# Mutating a minibinder against a TetR-type protein

The target is an HTH tetR-type domain-containing protein from Actinomycetes. The site was a largely helical surface, with hydrophobic patches bordered by charged side chains.

Target sequence: MSDDVLLDAAKKCVLAVGVRRTTLAEIARTAKVSRMTVYRRFPDVRSVLATLMTREFGGLLQGAAEPEVEPAHFREKLVQSSSAAVAALSGDPLFRTLLDLDSELVLPYIVERFGKTQRFAEGVILHLLKSGHEDGSIRKGDLAAQARTLLLLIQSFAFSYRPAIADVDEKKLMAEFANVLDAALRP

Starting binder, 69 residues in two helices and their loops: MSLSRRSLSSSELLYLLIKLVKYGFILEVIADAEGDEDDEEVERFFEAARRVAREFLLDDDELRRRRRR

Predicted structure:
């Protein structure tokens, strides 16, 4: 008995119709198994998708890219980390599908509130900024405002990536992103 | 979740952290749409994400030592 068959089918369904329109019945049909087979393993679509996300997480080490240059200080580390975050988010098929096919579910996090994920990411950014203030590589400023600004810059590039590269060269765009961040953070 | 018995490089930790963020966001969006604000699966992802963040930020201690020199 292998959950992988069901999880592969779930991934195909999400990539085809989005998370909101994916059903256990569709997963069963795609996997060519009975609905009862799916219900025995998963009580609902969310539990399938959570298990799928856990599996996608477990494959992380195979795709890791090493930076070409180790950062000399926290400004470089923060700029490199921000660029890597945009690249990883924009290159992920499940993340892109959420934006393309489930945009109505994403919109509140853009215009109404910050969620748990955004607050967590901002906390990591804030810690790196504080370290850069301490080592002198990042100009002094209000930590909360600097962290929020970087969160919004990363988020904007991640959410708008597909149209952003429709008629602007991807490598040139990302080089400019890094240049803007570095320039803004210089002491 | 066990991260591995071997040490993870700084880039591996960052990649892991970013994956936790993106998949946590997808789950957060789904849970919110279903009205499930206290979703255990979302919280489990952020527990894992916080552990990775701690290791990633501890690796920063070496960078701090180099800058102090």
């Amino acid at each position: 008995m292998s959950d992988d068959v069901l999880l592969d089918a779930a991934k195909k369904c999400v990539l085809a119709v989005g998370v909101r329109r994916t059903t256990l019945a569709e997963i069963a049909r795609t996997a060519k198994v009975s609905r009862m087979t799916v219900y025995r393993r998963f009580p609902d679509v969310r539990s399938v998708l959570a298990t799928l996300m856990t599996r996608e997480f477990g494959g992380l080490l195979q795709g890791a890219a090493e930076p070409e240059v180790e950062p000399a200080h926290f400004r470089e580390k923060l700029v490199q980390s921000s660029s890597a975050a945009v690249a990883a988010l924009s290159g992920d098929p499940l993340f892109r599908t959420l934006l393309d096919l489930d945009s109505e579910l994403v919109l509140p996090y853009i215009v109404e509130r910050f969620g748990k994920t955004q607050r967590f990411a901002e906390g990591v950014i804030l810690h790196l900024l504080k370290s850069g203030h301490e080592d002198g590589s990042i100009r002094k400023g209000d930590l909360a405002a600097q962290a929020r600004t970087l969160l919004l810059l990363i988020q904007s590039f991640a959410f708008s990536y597909r149209p952003a590269i429709a008629d602007v060269d991807e490598k040139k765009l990302m080089a400019e992103f890094a240049n803007v961040l570095d320039a803004a953070l210089r002491p | 979740m066990s991260l591995s018995r071997r040490s993870l490089s700084s880039s591996e930790l960052l990649y892991l952290l970013i994956k936790l963020v993106k998949y946590g966001f997808i789950l957060e969006v789904i849970a919110d749409a279903e009205g499930d604000e206290d979703d255990e699966e979302v919280e489990r992802f952020f527990e894992a994400a916080r552990r990775v963040a701690r290791e990633f930020l501890l690796d920063d201690d070496e960078l701090r030592r180099r800058r102090r020199r």

All structures and effects on binding here came from prediction, and none from experiment. Each round changed one binder residue in the parent, the best design up to that point.

## The two helices and their connecting loop

Round 1 made Arg50Glu in the second helix, where arginine lay against target Phe120. Computed binding barely moved, and the parent stayed. Glutamate kept the contact, suggesting that the charge mattered little.

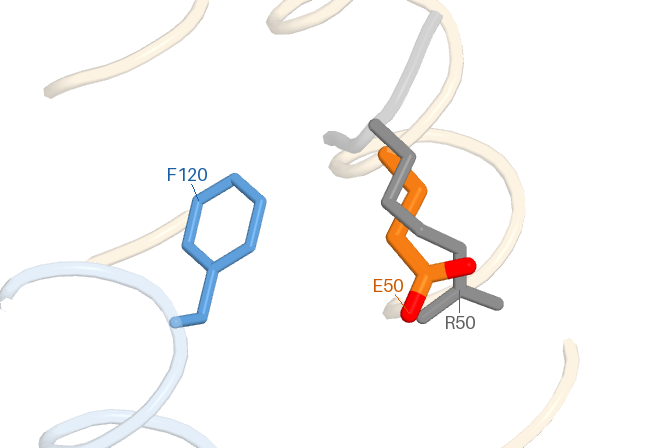
Arg50Glu beside target Phe120, with the old side chain gray, the new one orange and target residues blue. These views use one predicted model apiece and draw its polar contacts as dashes; the discussion ignores those that don't recur across predictions.

Loop residue Glu37, whose backbone hydrogen-bonded to target Lys116, was changed in round 2 by Glu37Gln. The predicted effect was neutral, and the mutation was set aside. The bond survived, as expected for one made by the main chain.

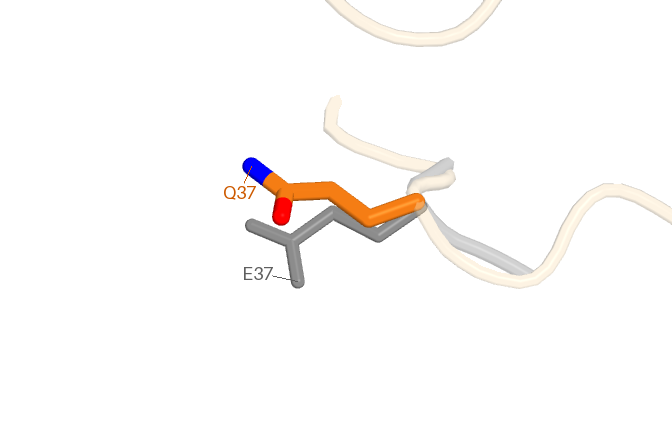
Glu37Gln, with no target residue near enough to draw.

In round 3, Tyr23Leu replaced a first-helix tyrosine that touched target Met53 and Glu56 and hydrogen-bonded to target Asp92. Predicted affinity was lower. Leucine met only target Phe57, probably lacking the reach and hydroxyl to serve the old partners.

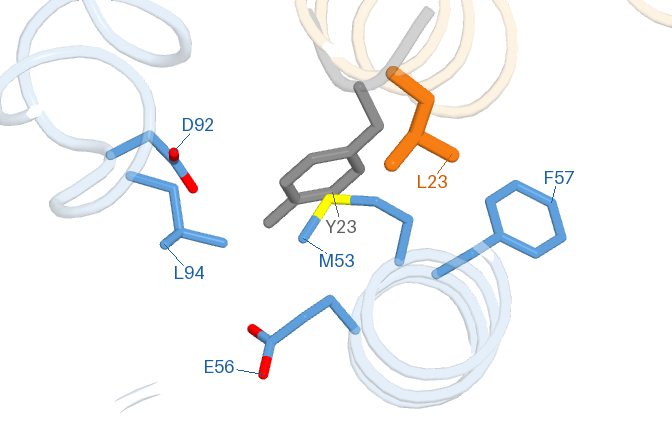
Tyr23Leu among target Met53, Glu56, Phe57, Asp92 and Leu94.

Round 4 tested Leu17Tyr on the same helix, where leucine rested on target Phe120 and Val124. The calculation disfavored it. Tyrosine retained both partners, but binder residues 12, 15 and 23 each lost a contact, so its bulk may have shifted the helix.

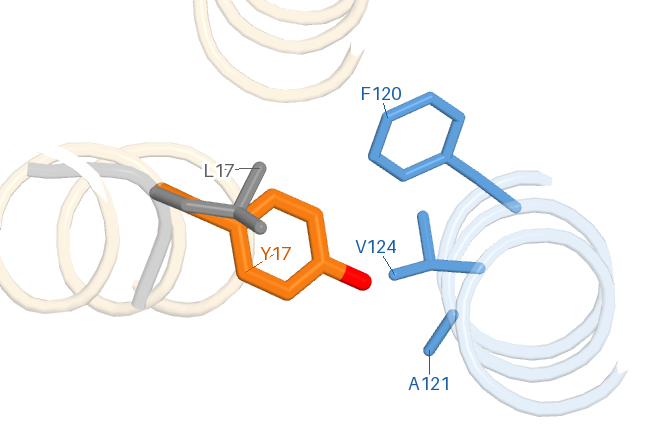
Leu17Tyr near target Phe120, Ala121 and Val124.

Asp60Ser, in round 5, altered a second-helix residue that touched target Phe74 and formed a salt bridge with target Lys77. Predicted affinity was about the same, so the parent was retained. Serine and binder Ser10 both hydrogen-bonded to the lysine, perhaps compensating for the lost bridge.

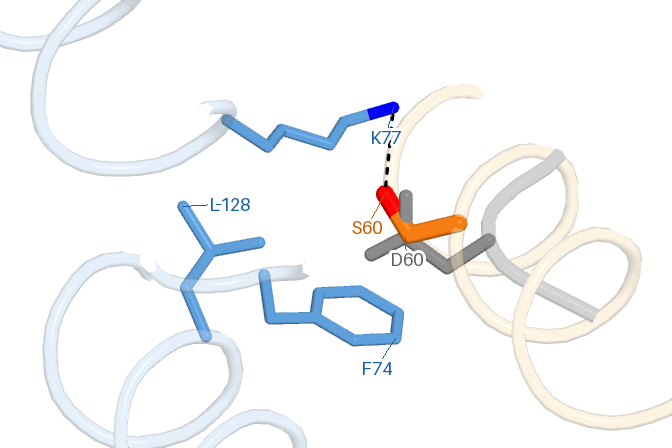
Asp60Ser with target Phe74, Lys77 and Leu128.

Round 6 introduced Leu14Val where the first helix leaned on target Ser81. Computed binding went down sharply. Valine hardly reached the serine, suggesting that leucine's extra length helped seat the helix.

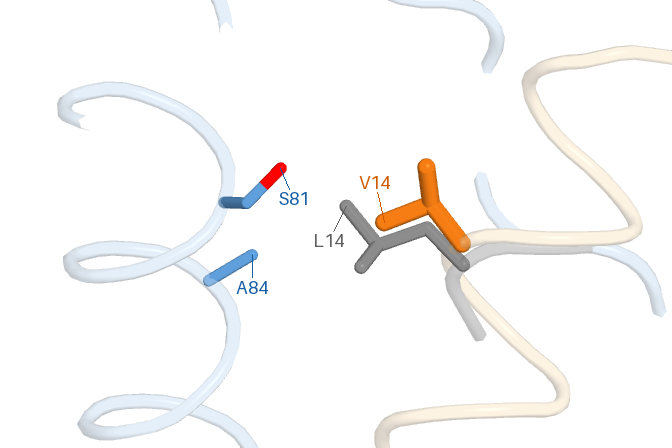
Leu14Val opposite target Ser81 and Ala84.

Farther along that helix, Asp32 hydrogen-bonded to target Tyr109 and paired with target Arg113. Round 7 made Asp32Asn. The calculation was essentially indifferent, and aspartate stayed. Asparagine only grazed both partners, so the contacts did not explain the tolerance.

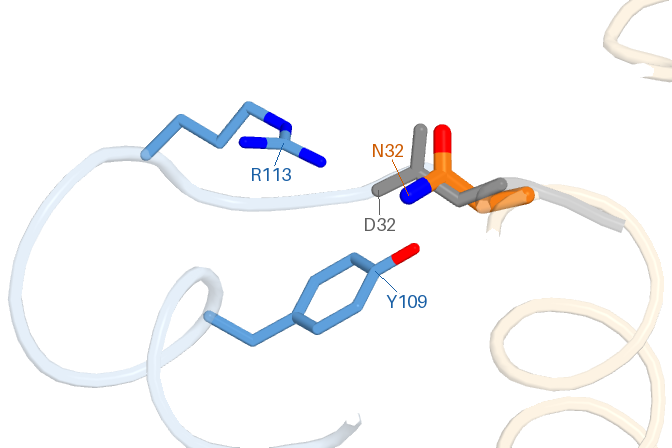
Asp32Asn near target Tyr109 and Arg113.

## Around target Arg46 and along the first helix

Round 8 made Asp39Ala in the loop, removing a salt bridge to target Arg46. The predicted effect was positive, and this design became the parent. Alanine scarcely met the arginine, but binder Ala31 and Glu41 now lay against it, and binder Lys22 reached target Phe95. With binder Glu34 and Asp36 already pairing with the arginine, another acid may have crowded the spot.

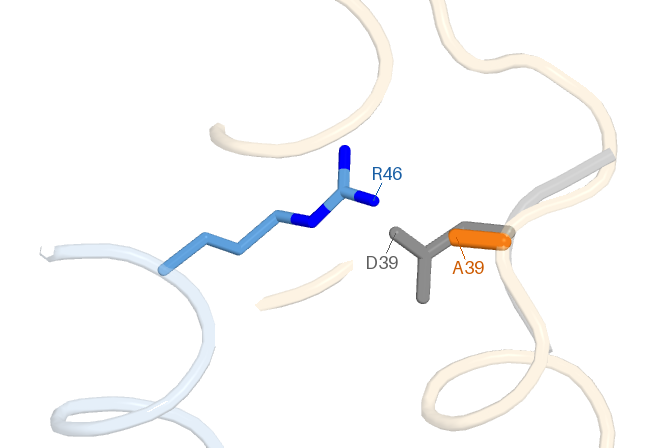
Asp39Ala beside target Arg46.

Val21, in the middle of the first helix, sat on target Thr117 and Phe120 until round 9 made Val21Asn. This was predicted to weaken binding greatly. Asparagine kept only the threonine contact, and its polar amide was probably a poor match for the aromatic patch.

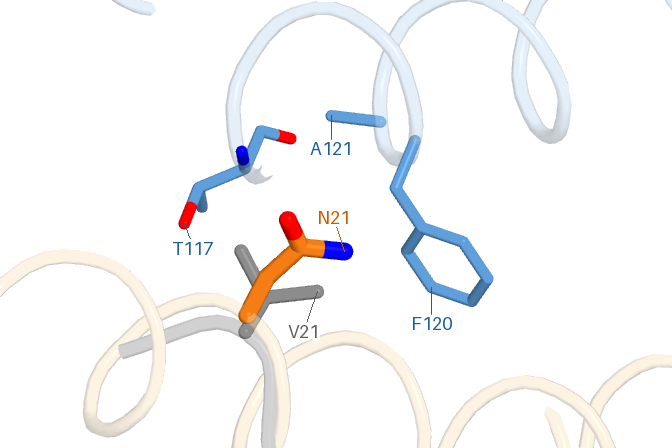
Val21Asn with target Thr117, Phe120 and Ala121.

In round 10, Met1Glu changed the binder's N-terminal residue, which touched target Thr54 and Phe57. Computed binding went down. Glutamate found no stable partner, consistent with a charge being unable to replace methionine's nonpolar contact.

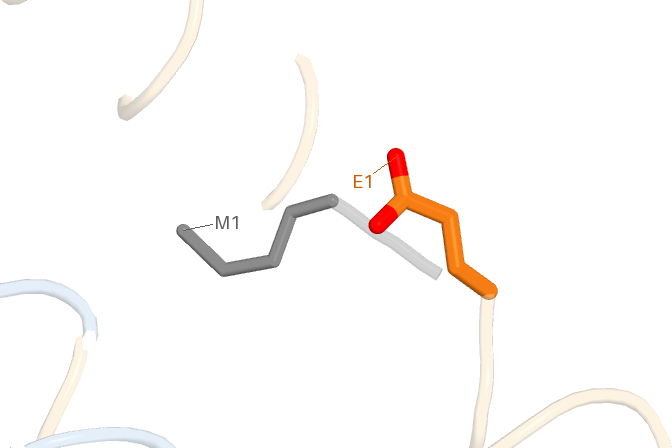
Met1Glu, with the old binder overlaid on the new pose and no target residue near enough to draw.

Round 11 tried Tyr15Val at a first-helix position then touching target Ala64. Predicted affinity held roughly steady, and the parent was unchanged. Valine settled against target Leu60 instead, so one nonpolar contact apparently substituted for another.

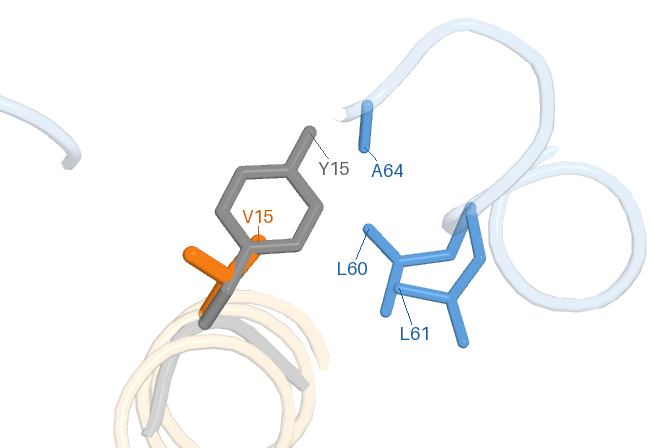
Tyr15Val near target Leu60, Leu61 and Ala64.

Round 12 returned to the loop with Ala39Glu, where alanine only brushed target Arg46. The predicted effect was negative. Glutamate formed no salt bridge, and binder Met1 and Leu3 lost contact with target Phe57. Both acids had now fared worse than alanine here, possibly because the loop was already rich in negative charge.

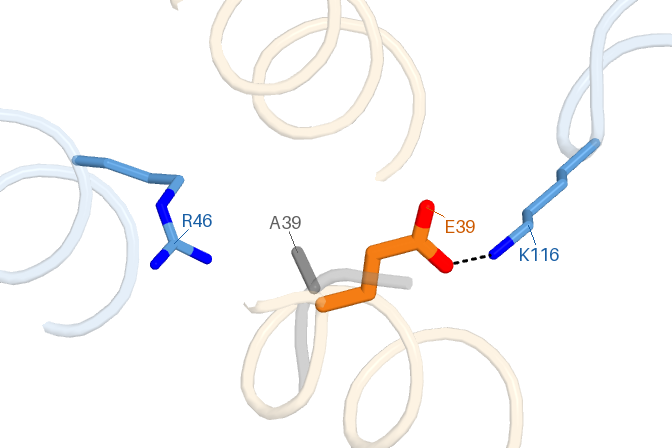
Ala39Glu with target Arg46 and Lys116.

Asp36Glu, in round 13, lengthened a loop residue that formed a salt bridge with target Arg46. It was predicted to weaken binding. The bridge persisted, but binder Ala31 lost the arginine and binder Lys22 lost target Phe95. The added methylene may have disturbed the local fit.

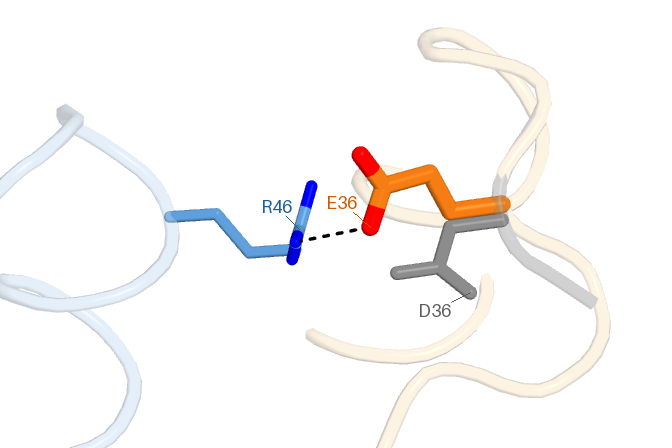
Asp36Glu beside target Arg46.

## The second helix and the charged rim

Round 14 made Phe45Tyr, at a second-helix ring lying on target Met53. Computed binding was little changed, and phenylalanine was kept. Tyrosine preserved the packing and added a hydrogen bond to that methionine's backbone, whose benefit may have been offset by taking the hydroxyl out of water.

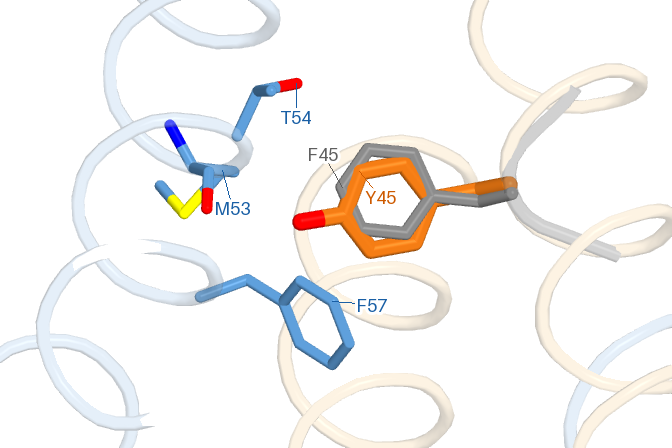
Phe45Tyr near target Met53, Thr54 and Phe57.

Round 15 repeated Asp32Asn on the Ala39 parent, where aspartate still bonded to target Tyr109 and Arg113. This time predicted affinity was lower. Asparagine just skimmed the tyrosine and lost the arginine, while binder Phe25 lost target Leu98. Since both bonds had also vanished in round 7 without a clear cost, their value seemed to depend on the surrounding design.

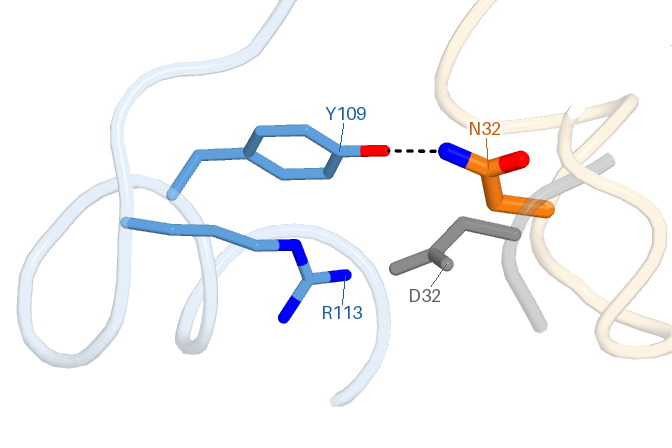
Asp32Asn on the Ala39 parent, with target Tyr109 and Arg113.

In round 16, Phe56Val replaced a second-helix ring resting on target Lys77 and Leu128. The calculation strongly disfavored it. Valine held no lasting target contact and was probably too short to span the gap.

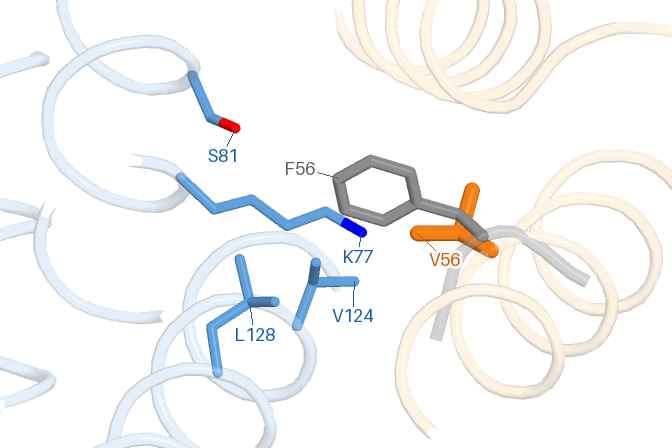
Phe56Val with target Lys77, Ser81, Val124 and Leu128.

Glu34, at the end of the first helix, formed a salt bridge with target Arg46, and round 17 made Glu34Thr. Computed binding went down. Threonine barely reached the arginine, and binder Ala31 and Glu41 lost it too, suggesting that this glutamate helped hold it in place.

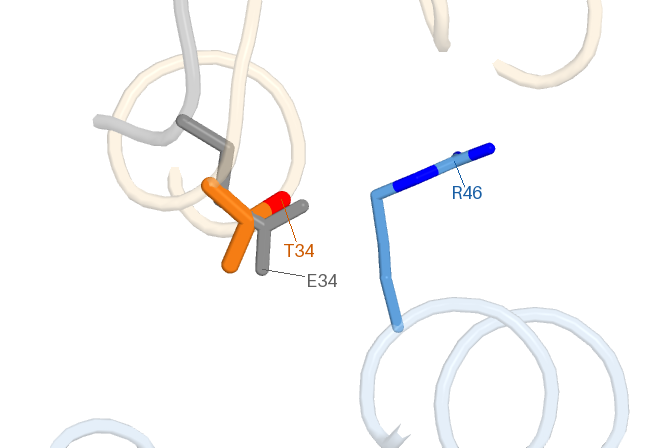
Glu34Thr beside target Arg46.

Round 18 made Phe46Leu in the binder's second helix, where the ring contacted target Lys116, Thr117 and Phe120. The mutation was favored by the calculation and carried forward. Leucine kept all three partners. Binder Phe25 gained target Gln118 while losing Leu98, and binder Ile26 gained target Phe95. The smaller side chain may have let the helices settle differently, though the contacts gave no definite explanation.

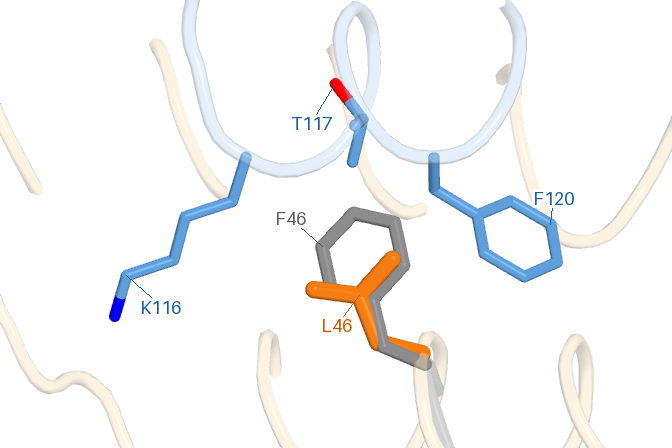
Phe46Leu against target Lys116, Thr117 and Phe120.

## The whole interface

The best design was Asp39Ala/Phe46Leu, with higher predicted affinity than the start and a confidently modelled interface.

Its sequence: MSLSRRSLSSSELLYLLIKLVKYGFILEVIADAEGDEDAEEVERFLEAARRVAREFLLDDDELRRRRRR

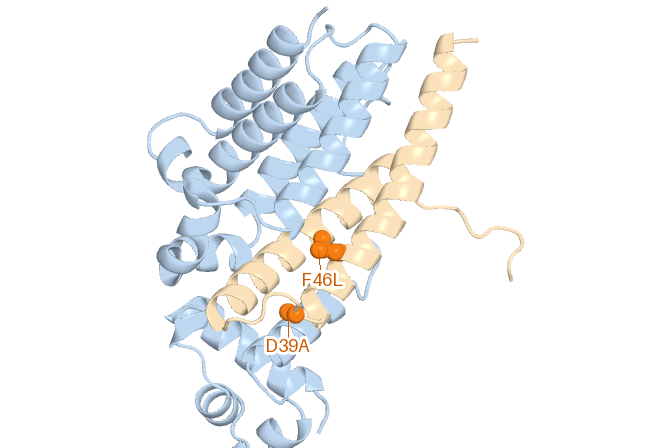
The final complex, with the target pale blue, the binder pale orange and the side chains changed from the start as orange spheres.

The predictions favored well-fitted hydrophobic side chains on both binder helices. Shortening Leu14 opposite target Ser81, making Val21 polar against target Phe120, or shrinking Phe56 beside target Lys77 and Leu128 cost the most. Leucine was preferred to an aromatic ring at binder positions 17 and 46, whereas position 23 favored tyrosine over leucine and position 1 methionine over glutamate. Binder Phe25, Ile26 and Val29 covered the patch around target Phe95, Leu98 and Tyr109, and binder Glu28 hydrogen-bonded to target Lys116 and Thr117, but these were never varied.

At the rim, the predictions favored precisely placed acids: binder Glu34 and the short Asp36 against target Arg46 and, less certainly, Asp32 against target Tyr109 and Arg113. Binder position 39 did better with alanine than with either acid, while positions 15, 37, 45, 50 and 60 tolerated the one substitution each received. By these calculations, a binder should avoid gaps or polar groups at the hydrophobic anchors, excess bulk beside target Phe120, and surplus negative charge in the loop facing target Arg46.